# Mutating a minibinder against a MarR family regulator

The starting design is a 94-residue minibinder that lays its first and fourth helices against a helical surface of its target, a MarR family transcriptional regulator from Glycomycetaceae.

Target: MDSAMESVLLDKWHKTLTLYHELSCALESTLQELHGLGLSEFEVLERLRRYEAECERGSDECALKTLESRMHLSQSALSRTVSRLTNDGLVIRDINTTDRRAAMLKLTDEGRAKHEEAKPSHREVLAKFLD

Starting design: SEEERRLRERIERLLAKMERYARQFAQEEPEDPAAQAVLAIAERLAEAFRAGASAEELLRIVEEAMERHPDLPHDDQLRLHNLQQLLRELIEAQ

Here is the predicted structure of the unmutated complex.
């Protein structure tokens, strides 16, 4: 790889980092202002909503440890996000085992409604940055 | 002005949320240095806001926190950035 190609790759990398940061800040700002919801909270709600039917049929997609492996959140960040959601009545933990990370997460009616309310705002911000 | 009042209300709501989440984090993780840092930051900002600190003083506190704590949890970094932007807008509106 020559020096000119290396410069192009580094520039693309730095632009990717800048886009990630600016988009994340815009999402956090918009979700907070319009819906009182953090970006990480929205992403957990969305994933649970997406896999809700499969999880009712016994899929592990809604297990805390599966979320830890699939999401861009550290284990501690995810645990805190889930705690905030449960304290706000948007998610419940259906603990059925001694392994707390195997606990299944489930949307409440309020959590499902909050996700549906916030989704258009989230998509609008994505479209501004990624269209 | 009406723009200034709206910005102050948004800042107040964000500060209240930051303080609530910081206390919850510190209660759940009392020995985590990040929890203590986030709590100290949130309490300092909330205290300054209630004491009538200027937008410029609040902005200084936010920027100092971001510089001194570059490794805060990602959500807390996003909230500080959001607060920073609101404060910059308030200064512009004054």
């Amino acid at each position: 790889m020559d020096s000119a190609m290396e410069s192009v790759l580094l520039d693309k990398w730095h632009k990717t980092l800048t886009l990630y940061h600016e988009l994340s800040c815009a999402l956090e700002s918009t979700l907070q202002e319009l819906h009182g919801l953090g970006l990480s909270e929205f992403e957990v709600l969305e994933r649970l909503r997406r896999y809700e039917a499969e999880c009712e049929r016994g899929s592990d997609e809604c297990a805390l440890k599966t979320l830890e492996s699939r999401m861009h959140l550290s284990q501690s960040a995810l645990s805190r996000t889930v705690s905030r959601l449960t304290n706000d009545g948007l998610v419940i933990r259906d603990i059925n085992t001694t392994d707390r990370r195997a606990a299944m997460l489930k949307l409440t009616d309020e959590g499902r409604a909050k996700h549906e309310e916030a989704k258009p705002s989230h998509r609008e911000v994505l479209a501004k940055f990624l269209d | 002005s009406e723009e200034e009042r709206r910005l102050r209300e948004r800042i107040e709501r964000l500060l209240a949320k930051m303080e609530r989440y910081a206390r919850q984090f510190a209660q759940e993780e009392p020995e985590d240095p990040a929890a203590q840092a986030v709590l100290a930051i949130a309490e300092r900002l909330a205290e300054a806001f209630r004491a009538g600190a200027s937008a410029e003083e609040l902005l200084r506190i936010v920027e100092e926190a971001m510089e001194r704590h570059p490794d805060l949890p990602h959500d807390d970094q996003l909230r500080l950035h959001n607060l920073q932007q609101l404060l910059r807008e308030l200064i512009e509106a004054q």

Along helix 1, binder R10 and R13 pair with target E33, K17 hydrogen-bonds to target Q32, and Y21 and F25 rest against target R84 and R80. On helix 4, binder H74 meets target Y20, D75 engages target S40 and R84, and L78 covers target S24, C25 and E28.

Nothing here is measured in a lab: both the structures and the effects are computed. Each step mutates the template, meaning the best design so far.

1. With Q24N installed, the design is predicted to be an inferior binder. Binder Q24, on helix 1, grazes target S83, R84 and N87, while the shorter asparagine reaches only N87. Elsewhere, binder P73 stops packing against target R80 and Y21 gains a hydrogen bond to target E41. Reach may matter, though such light contacts explain little. Q24 stays.

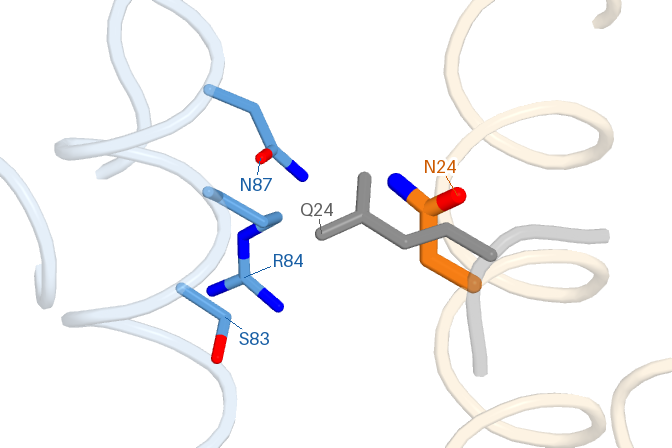
Q24N beside target S83, R84 and N87, with the old side chain gray, the new one orange and target residues blue. Each close-up shows one of several predicted models, with close polar atoms joined by dashes; some don't hold up in repeat predictions, and the text doesn't count them.

2. For the P73E, L78M and R79K variant, predicted binding deteriorates sharply. In the binder's loop, E73 gains a salt bridge to target R80 and a hydrogen bond to target S76. On helix 4, K79 still pairs with target E28, but M78 no longer packs against it. Losing leucine's branched shape may outweigh the polar gains, though no mutation is isolated. None is kept.

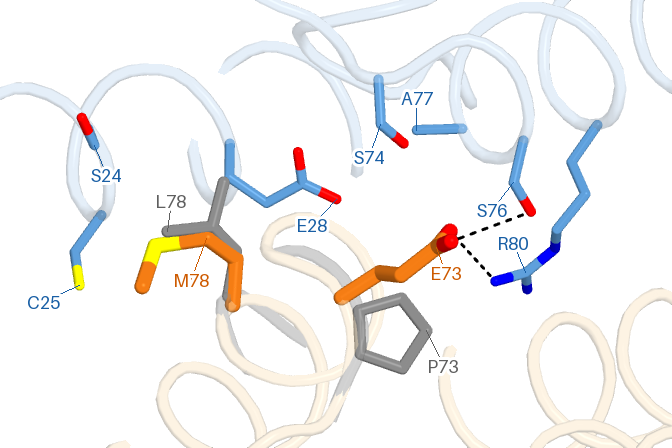
L78M and P73E, with target S24, C25, E28, S76, A77 and R80.

3. Variant R79H, modelled against the target, shows essentially no change in affinity. The arginine forms a salt bridge with target E28 but also lies near the positive target R84. Histidine only brushes target E28 and Q32, and binder D76 picks up target R80. Attraction and repulsion may be lost in similar measure. The template stands.

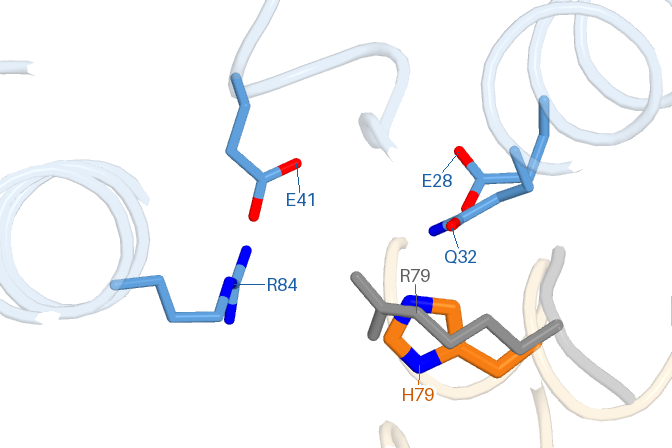
R79H among target E28, Q32, E41 and R84.

4. With R13F, K17R, R20K and L78V installed, we expect a far inferior binder. The variant cannot be placed reliably on the target, so there are no new contacts to read. Phenylalanine cannot replace binder R13's salt bridge to target E33, and valine may be too short for the patch under L78, but both explanations are conjecture. All four are dropped.

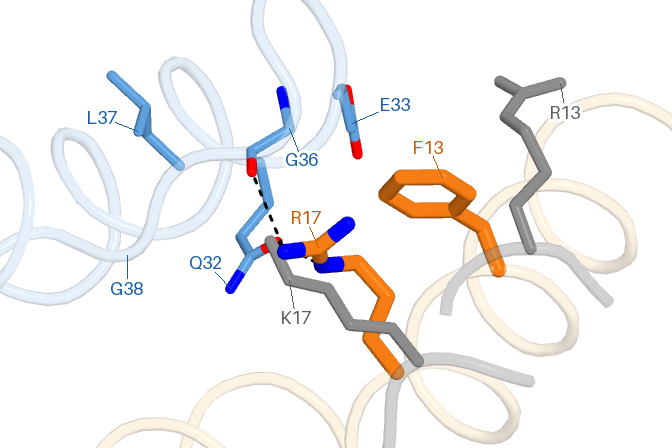
K17R and R13F, with target Q32, E33 and G36.

5. For the K17R, R79S and N82H variant, binding is predicted to improve. Binder N82, on helix 4, rests against target S29; histidine keeps that contact and extends to target E33, packing and hydrogen-bonding there. Binder R17 holds target Q32 but lacks lysine's bond to the target G36 backbone. S79 sheds both of arginine's charge interactions, and binder D76 pairs with target R80. The added reach of H82 is a plausible contributor, but the credit belongs to the set, which becomes the template.

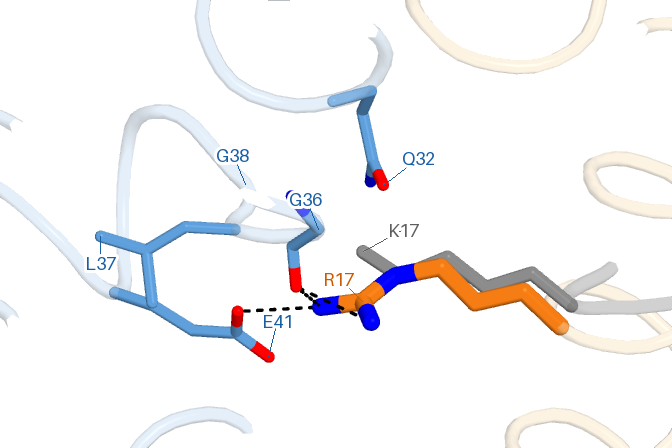
K17R near target Q32, G36 and E41.

6. Variant P73D gives no appreciable change in computed affinity. The loop proline only skims target R80, whereas aspartate makes a salt bridge with it. Since binder D76 already pairs with that arginine, another acid may have little to add. The template keeps proline.

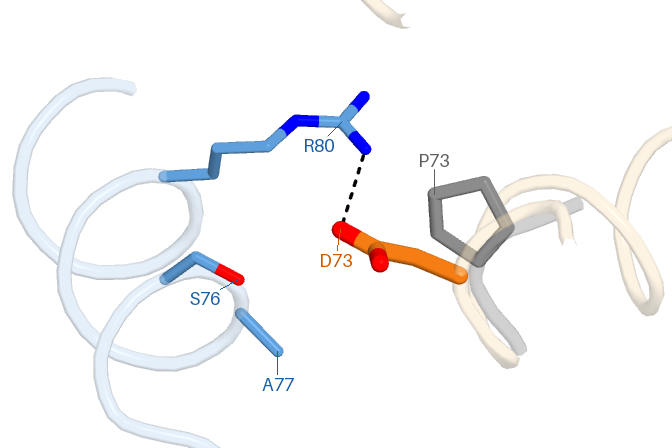
P73D beside target S76, A77 and R80.

7. With R20M, Y21G and L78F in place, the design should prove a much poorer binder, by prediction. On helix 1, M20 loses the salt bridge to target D88, and G21 gives up tyrosine's packing against target R84 and hydrogen bond to target E41. Glycine also tends to destabilize helices. The bulkier binder F78 retains target S24 and E28 but loses C25. Any of these could contribute, and none is carried forward.

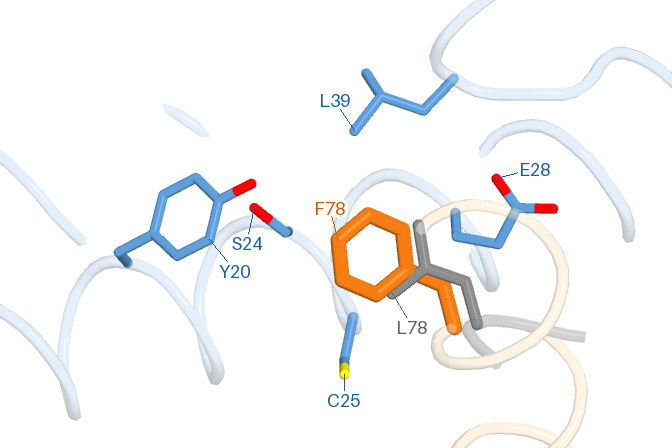
L78F with target Y20, S24, C25, E28 and L39.

8. For the Y21A, H74F and D76S variant, modelled binding deteriorates greatly. Binder A21 hardly reaches target R84, and S76 loses the salt bridge to target R80, while F74 lies against target Y20 much as histidine does. Binder D75 gains target R80 but loses its bond to target S40. Removing the ring at binder position 21 again accompanies a large loss, though again in company. The template is unchanged.

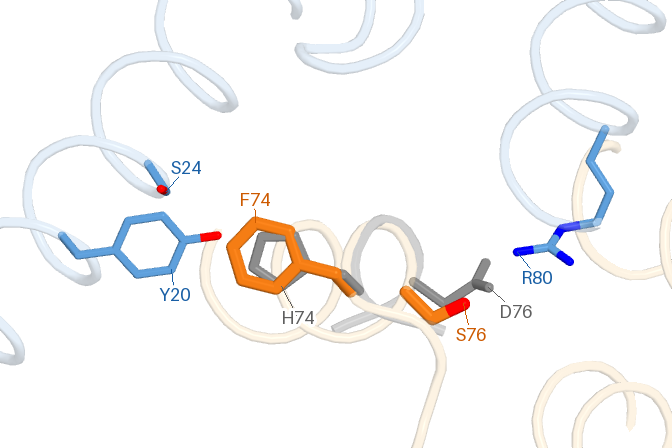
H74F and D76S, with target Y20, S24 and R80.

9. The variant carrying F25W, L86I and R88Q shows a loss in predicted affinity. Either ring at binder position 25 packs against target R80. On helix 4, residue 86 just grazes target E33 in both forms, and residue 88 has no consistent partner. Binder E28 loses a hydrogen bond to target S83, but contacts at the mutated sites do not explain the result. The set is discarded.

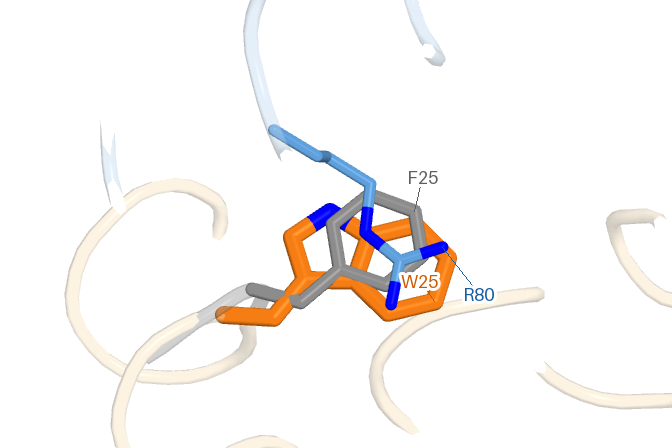
F25W beside target R80.

10. With H74R installed, we expect a superior binder. Histidine, at the start of helix 4, simply leans on target Y20. Arginine instead hydrogen-bonds to target S40 and forms a salt bridge with target E43. Its length and positive charge seem to suit an acid that histidine leaves unpaired, and the gain comes even though binder R20 releases target D88. R74 enters the template.

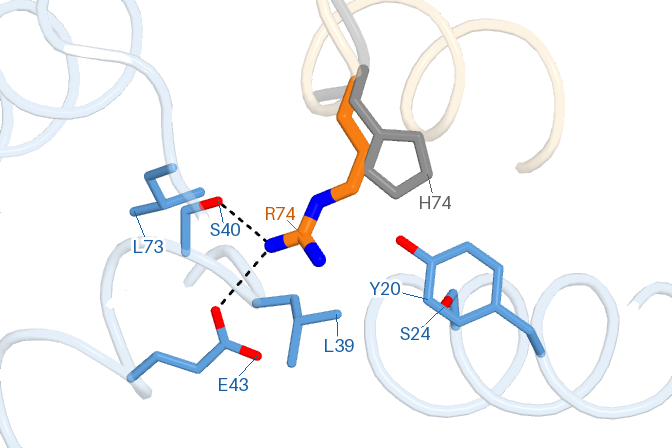
H74R among target Y20, L39, S40 and E43.

11. For F25W alone, predicted binding persists about unchanged. Tryptophan lies against target R80 just as phenylalanine does, and binder R20 regains target D88. An aromatic face is a good partner for arginine, and the smaller ring apparently suffices. The mutation is not adopted at this step.

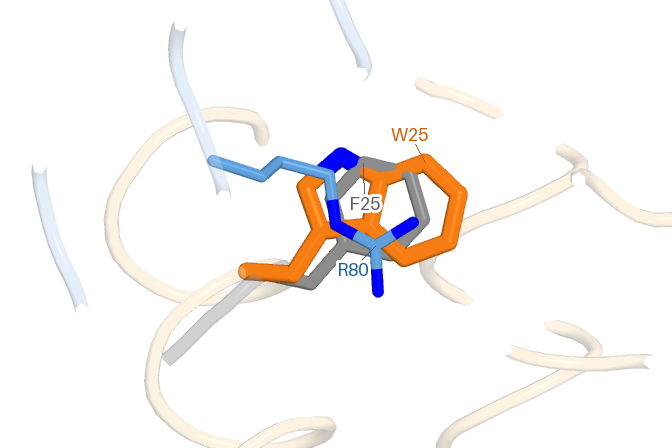
F25W and the neighbouring target R80.

12. Variant L86I shows a loss in computed affinity. Both side chains make only glancing contact with target E33, so the interface offers no explanation. Beta-branched isoleucine may sit less comfortably in helix 4. Together with step 11, this suggests that L86I contributes to the loss in step 9. Leucine stays.

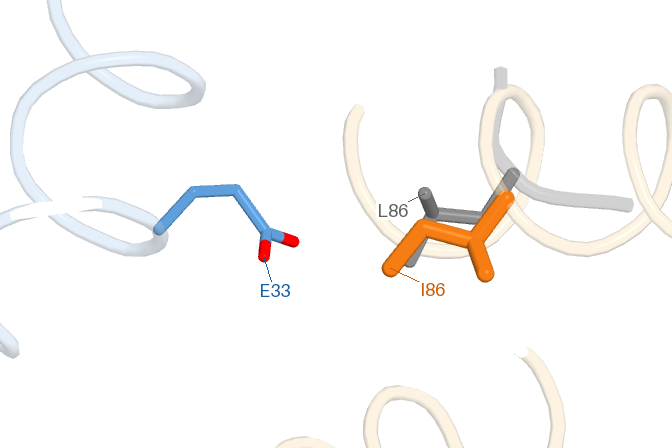
L86I near target E33.

13. With Y21Q, R74Q and Q85H installed, the binder is predicted to be far inferior. Binder Q74 hydrogen-bonds to target Y20 but gives up target S40 and E43. Q21 still packs against target R84, now without an aromatic face, and H85 loses a faint contact with target S29. Step 10 makes the missing arginine a likely cause, though perhaps not the only one. The template holds.

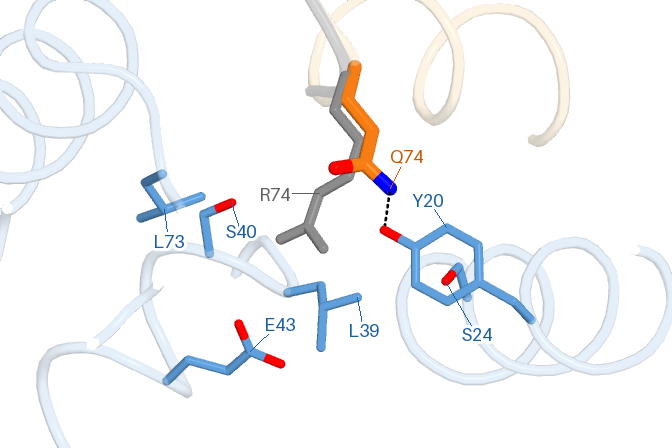
R74Q among target Y20, L39, S40 and E43.

14. For the R10Y variant, modelled binding remains much the same. On helix 1, tyrosine preserves the packing against target E33 but not the salt bridge. Binder H82 loses its hydrogen bond to that glutamate, while R17 gains one to the target G36 backbone. These exchanges may cancel, and the charge at position 10 appears dispensable. The template is left as it is.

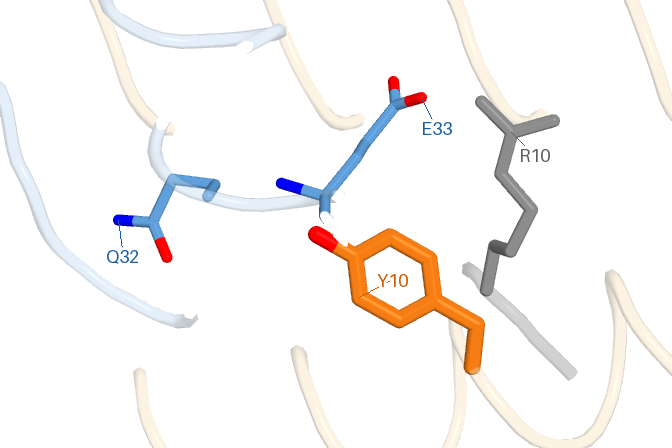
R10Y beside target Q32 and E33.

15. The variant combining R10Y, F25W, S79H and H81N shows a gain in predicted affinity. Binder Y10 trades the salt bridge to target E33 for a hydrogen bond to the target Q32 backbone. W25 stays on target R80, H79 makes only light contacts, and N81 keeps target C25 while leaving target H21. Binder R17 switches from target Q32 to a salt bridge with target D88, and Y21 engages target N87. Since R10Y and F25W are each neutral alone, the gain may come from the helix 4 mutations or from the combination. All four join the template.

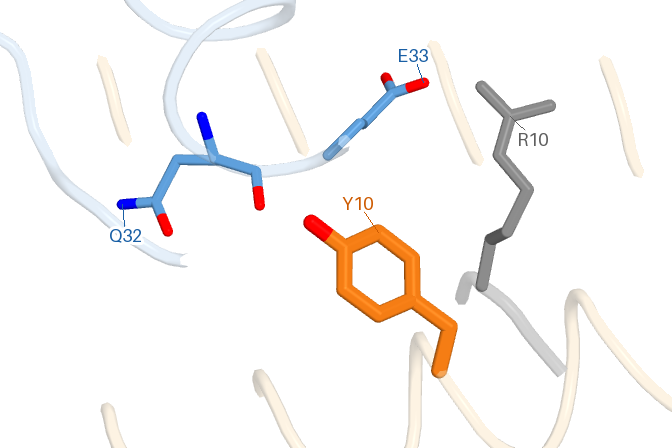
R10Y with target Q32 and E33.

16. With P73Q, R74W and L86A installed, we expect a far weaker binder. No dependable arrangement of the complex emerges. In the template, binder P73 and L86 scarcely meet the target, whereas R74 hydrogen-bonds to target Y20 and S40, lies along L39 and pairs with E43. A bulky, neutral tryptophan is unlikely to reproduce that network, making R74W the main suspect, though it is not isolated. Nothing is kept.

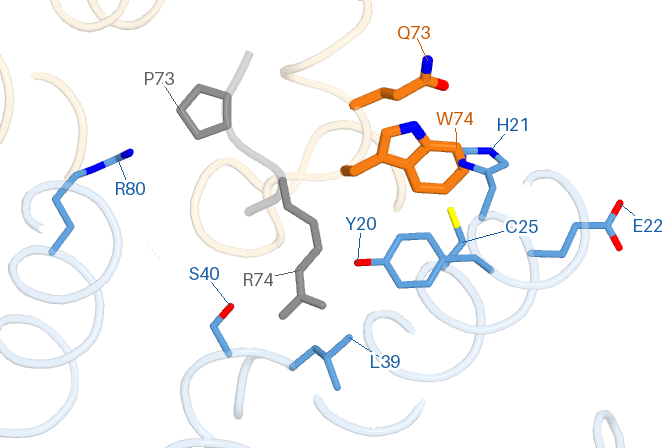
R74W and P73Q laid onto the earlier design's pose, with target Y20, L39, S40 and R80.

17. For the D75T variant, predicted binding deteriorates severely. Binder D75, on helix 4, hydrogen-bonds to target S40 and T81 and forms a salt bridge with target R84. Threonine merely brushes S40 and R84, and the contacts along helix 1 reshuffle without compensating. As a lone mutation, this argues strongly that the site needs the carboxylate, which a neutral hydroxyl cannot replace. D75 stays.

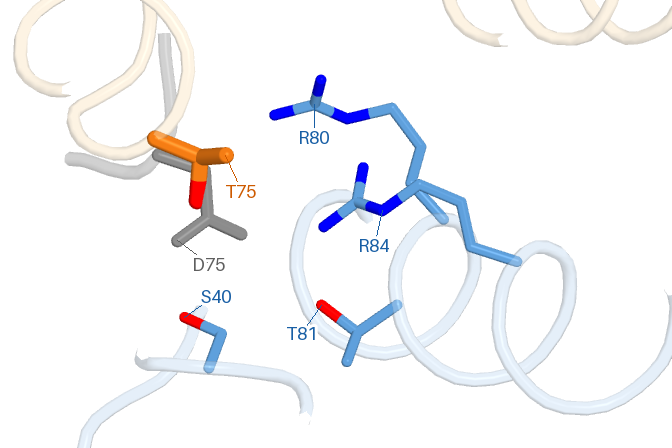
D75T among target S40, R80, T81 and R84.

The best design is the template from step 15, which differs from the start by R10Y, K17R, F25W, H74R, R79H, H81N and N82H. It is predicted to bind far better than the starting design, with a confidently modelled interface.

Final design: SEEERRLREYIERLLARMERYARQWAQEEPEDPAAQAVLAIAERLAEAFRAGASAEELLRIVEEAMERHPDLPRDDQLHLNHLQQLLRELIEAQ

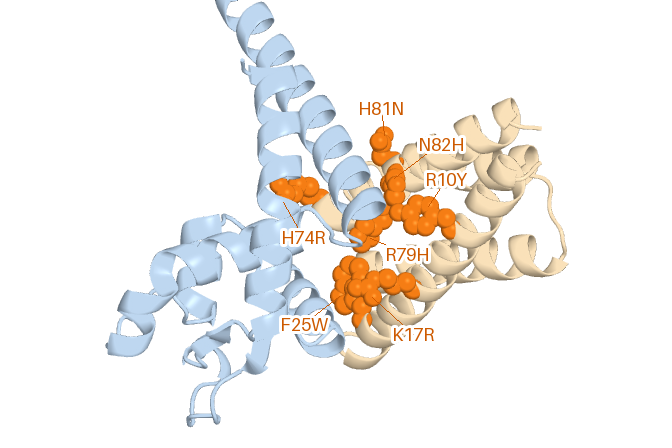
The whole final complex, with the target pale blue, the binder pale orange and side chains that differ from the start as orange spheres.

The predictions most clearly favor adjacent, opposite charges at the start of binder helix 4: arginine at 74 for target S40 and E43, and aspartate at 75 for target S40, T81 and R84. On the weaker evidence of grouped mutations, they favor leucine at binder position 78 over target S24, C25 and E28, tyrosine at 21 against target R84, and histidine at 82 reaching target E33. Binder R17 and D76 supply further salt bridges, to target D88 and R80.

There is latitude at binder position 10 for arginine or tyrosine, at 25 for phenylalanine or tryptophan, and at 73 for proline or aspartate, so an extra salt bridge is no guarantee of a gain. The predictions argue against shortening Q24, placing isoleucine at 86, stripping the ring from Y21, reshaping L78 and, above all, removing the charge from R74 or D75.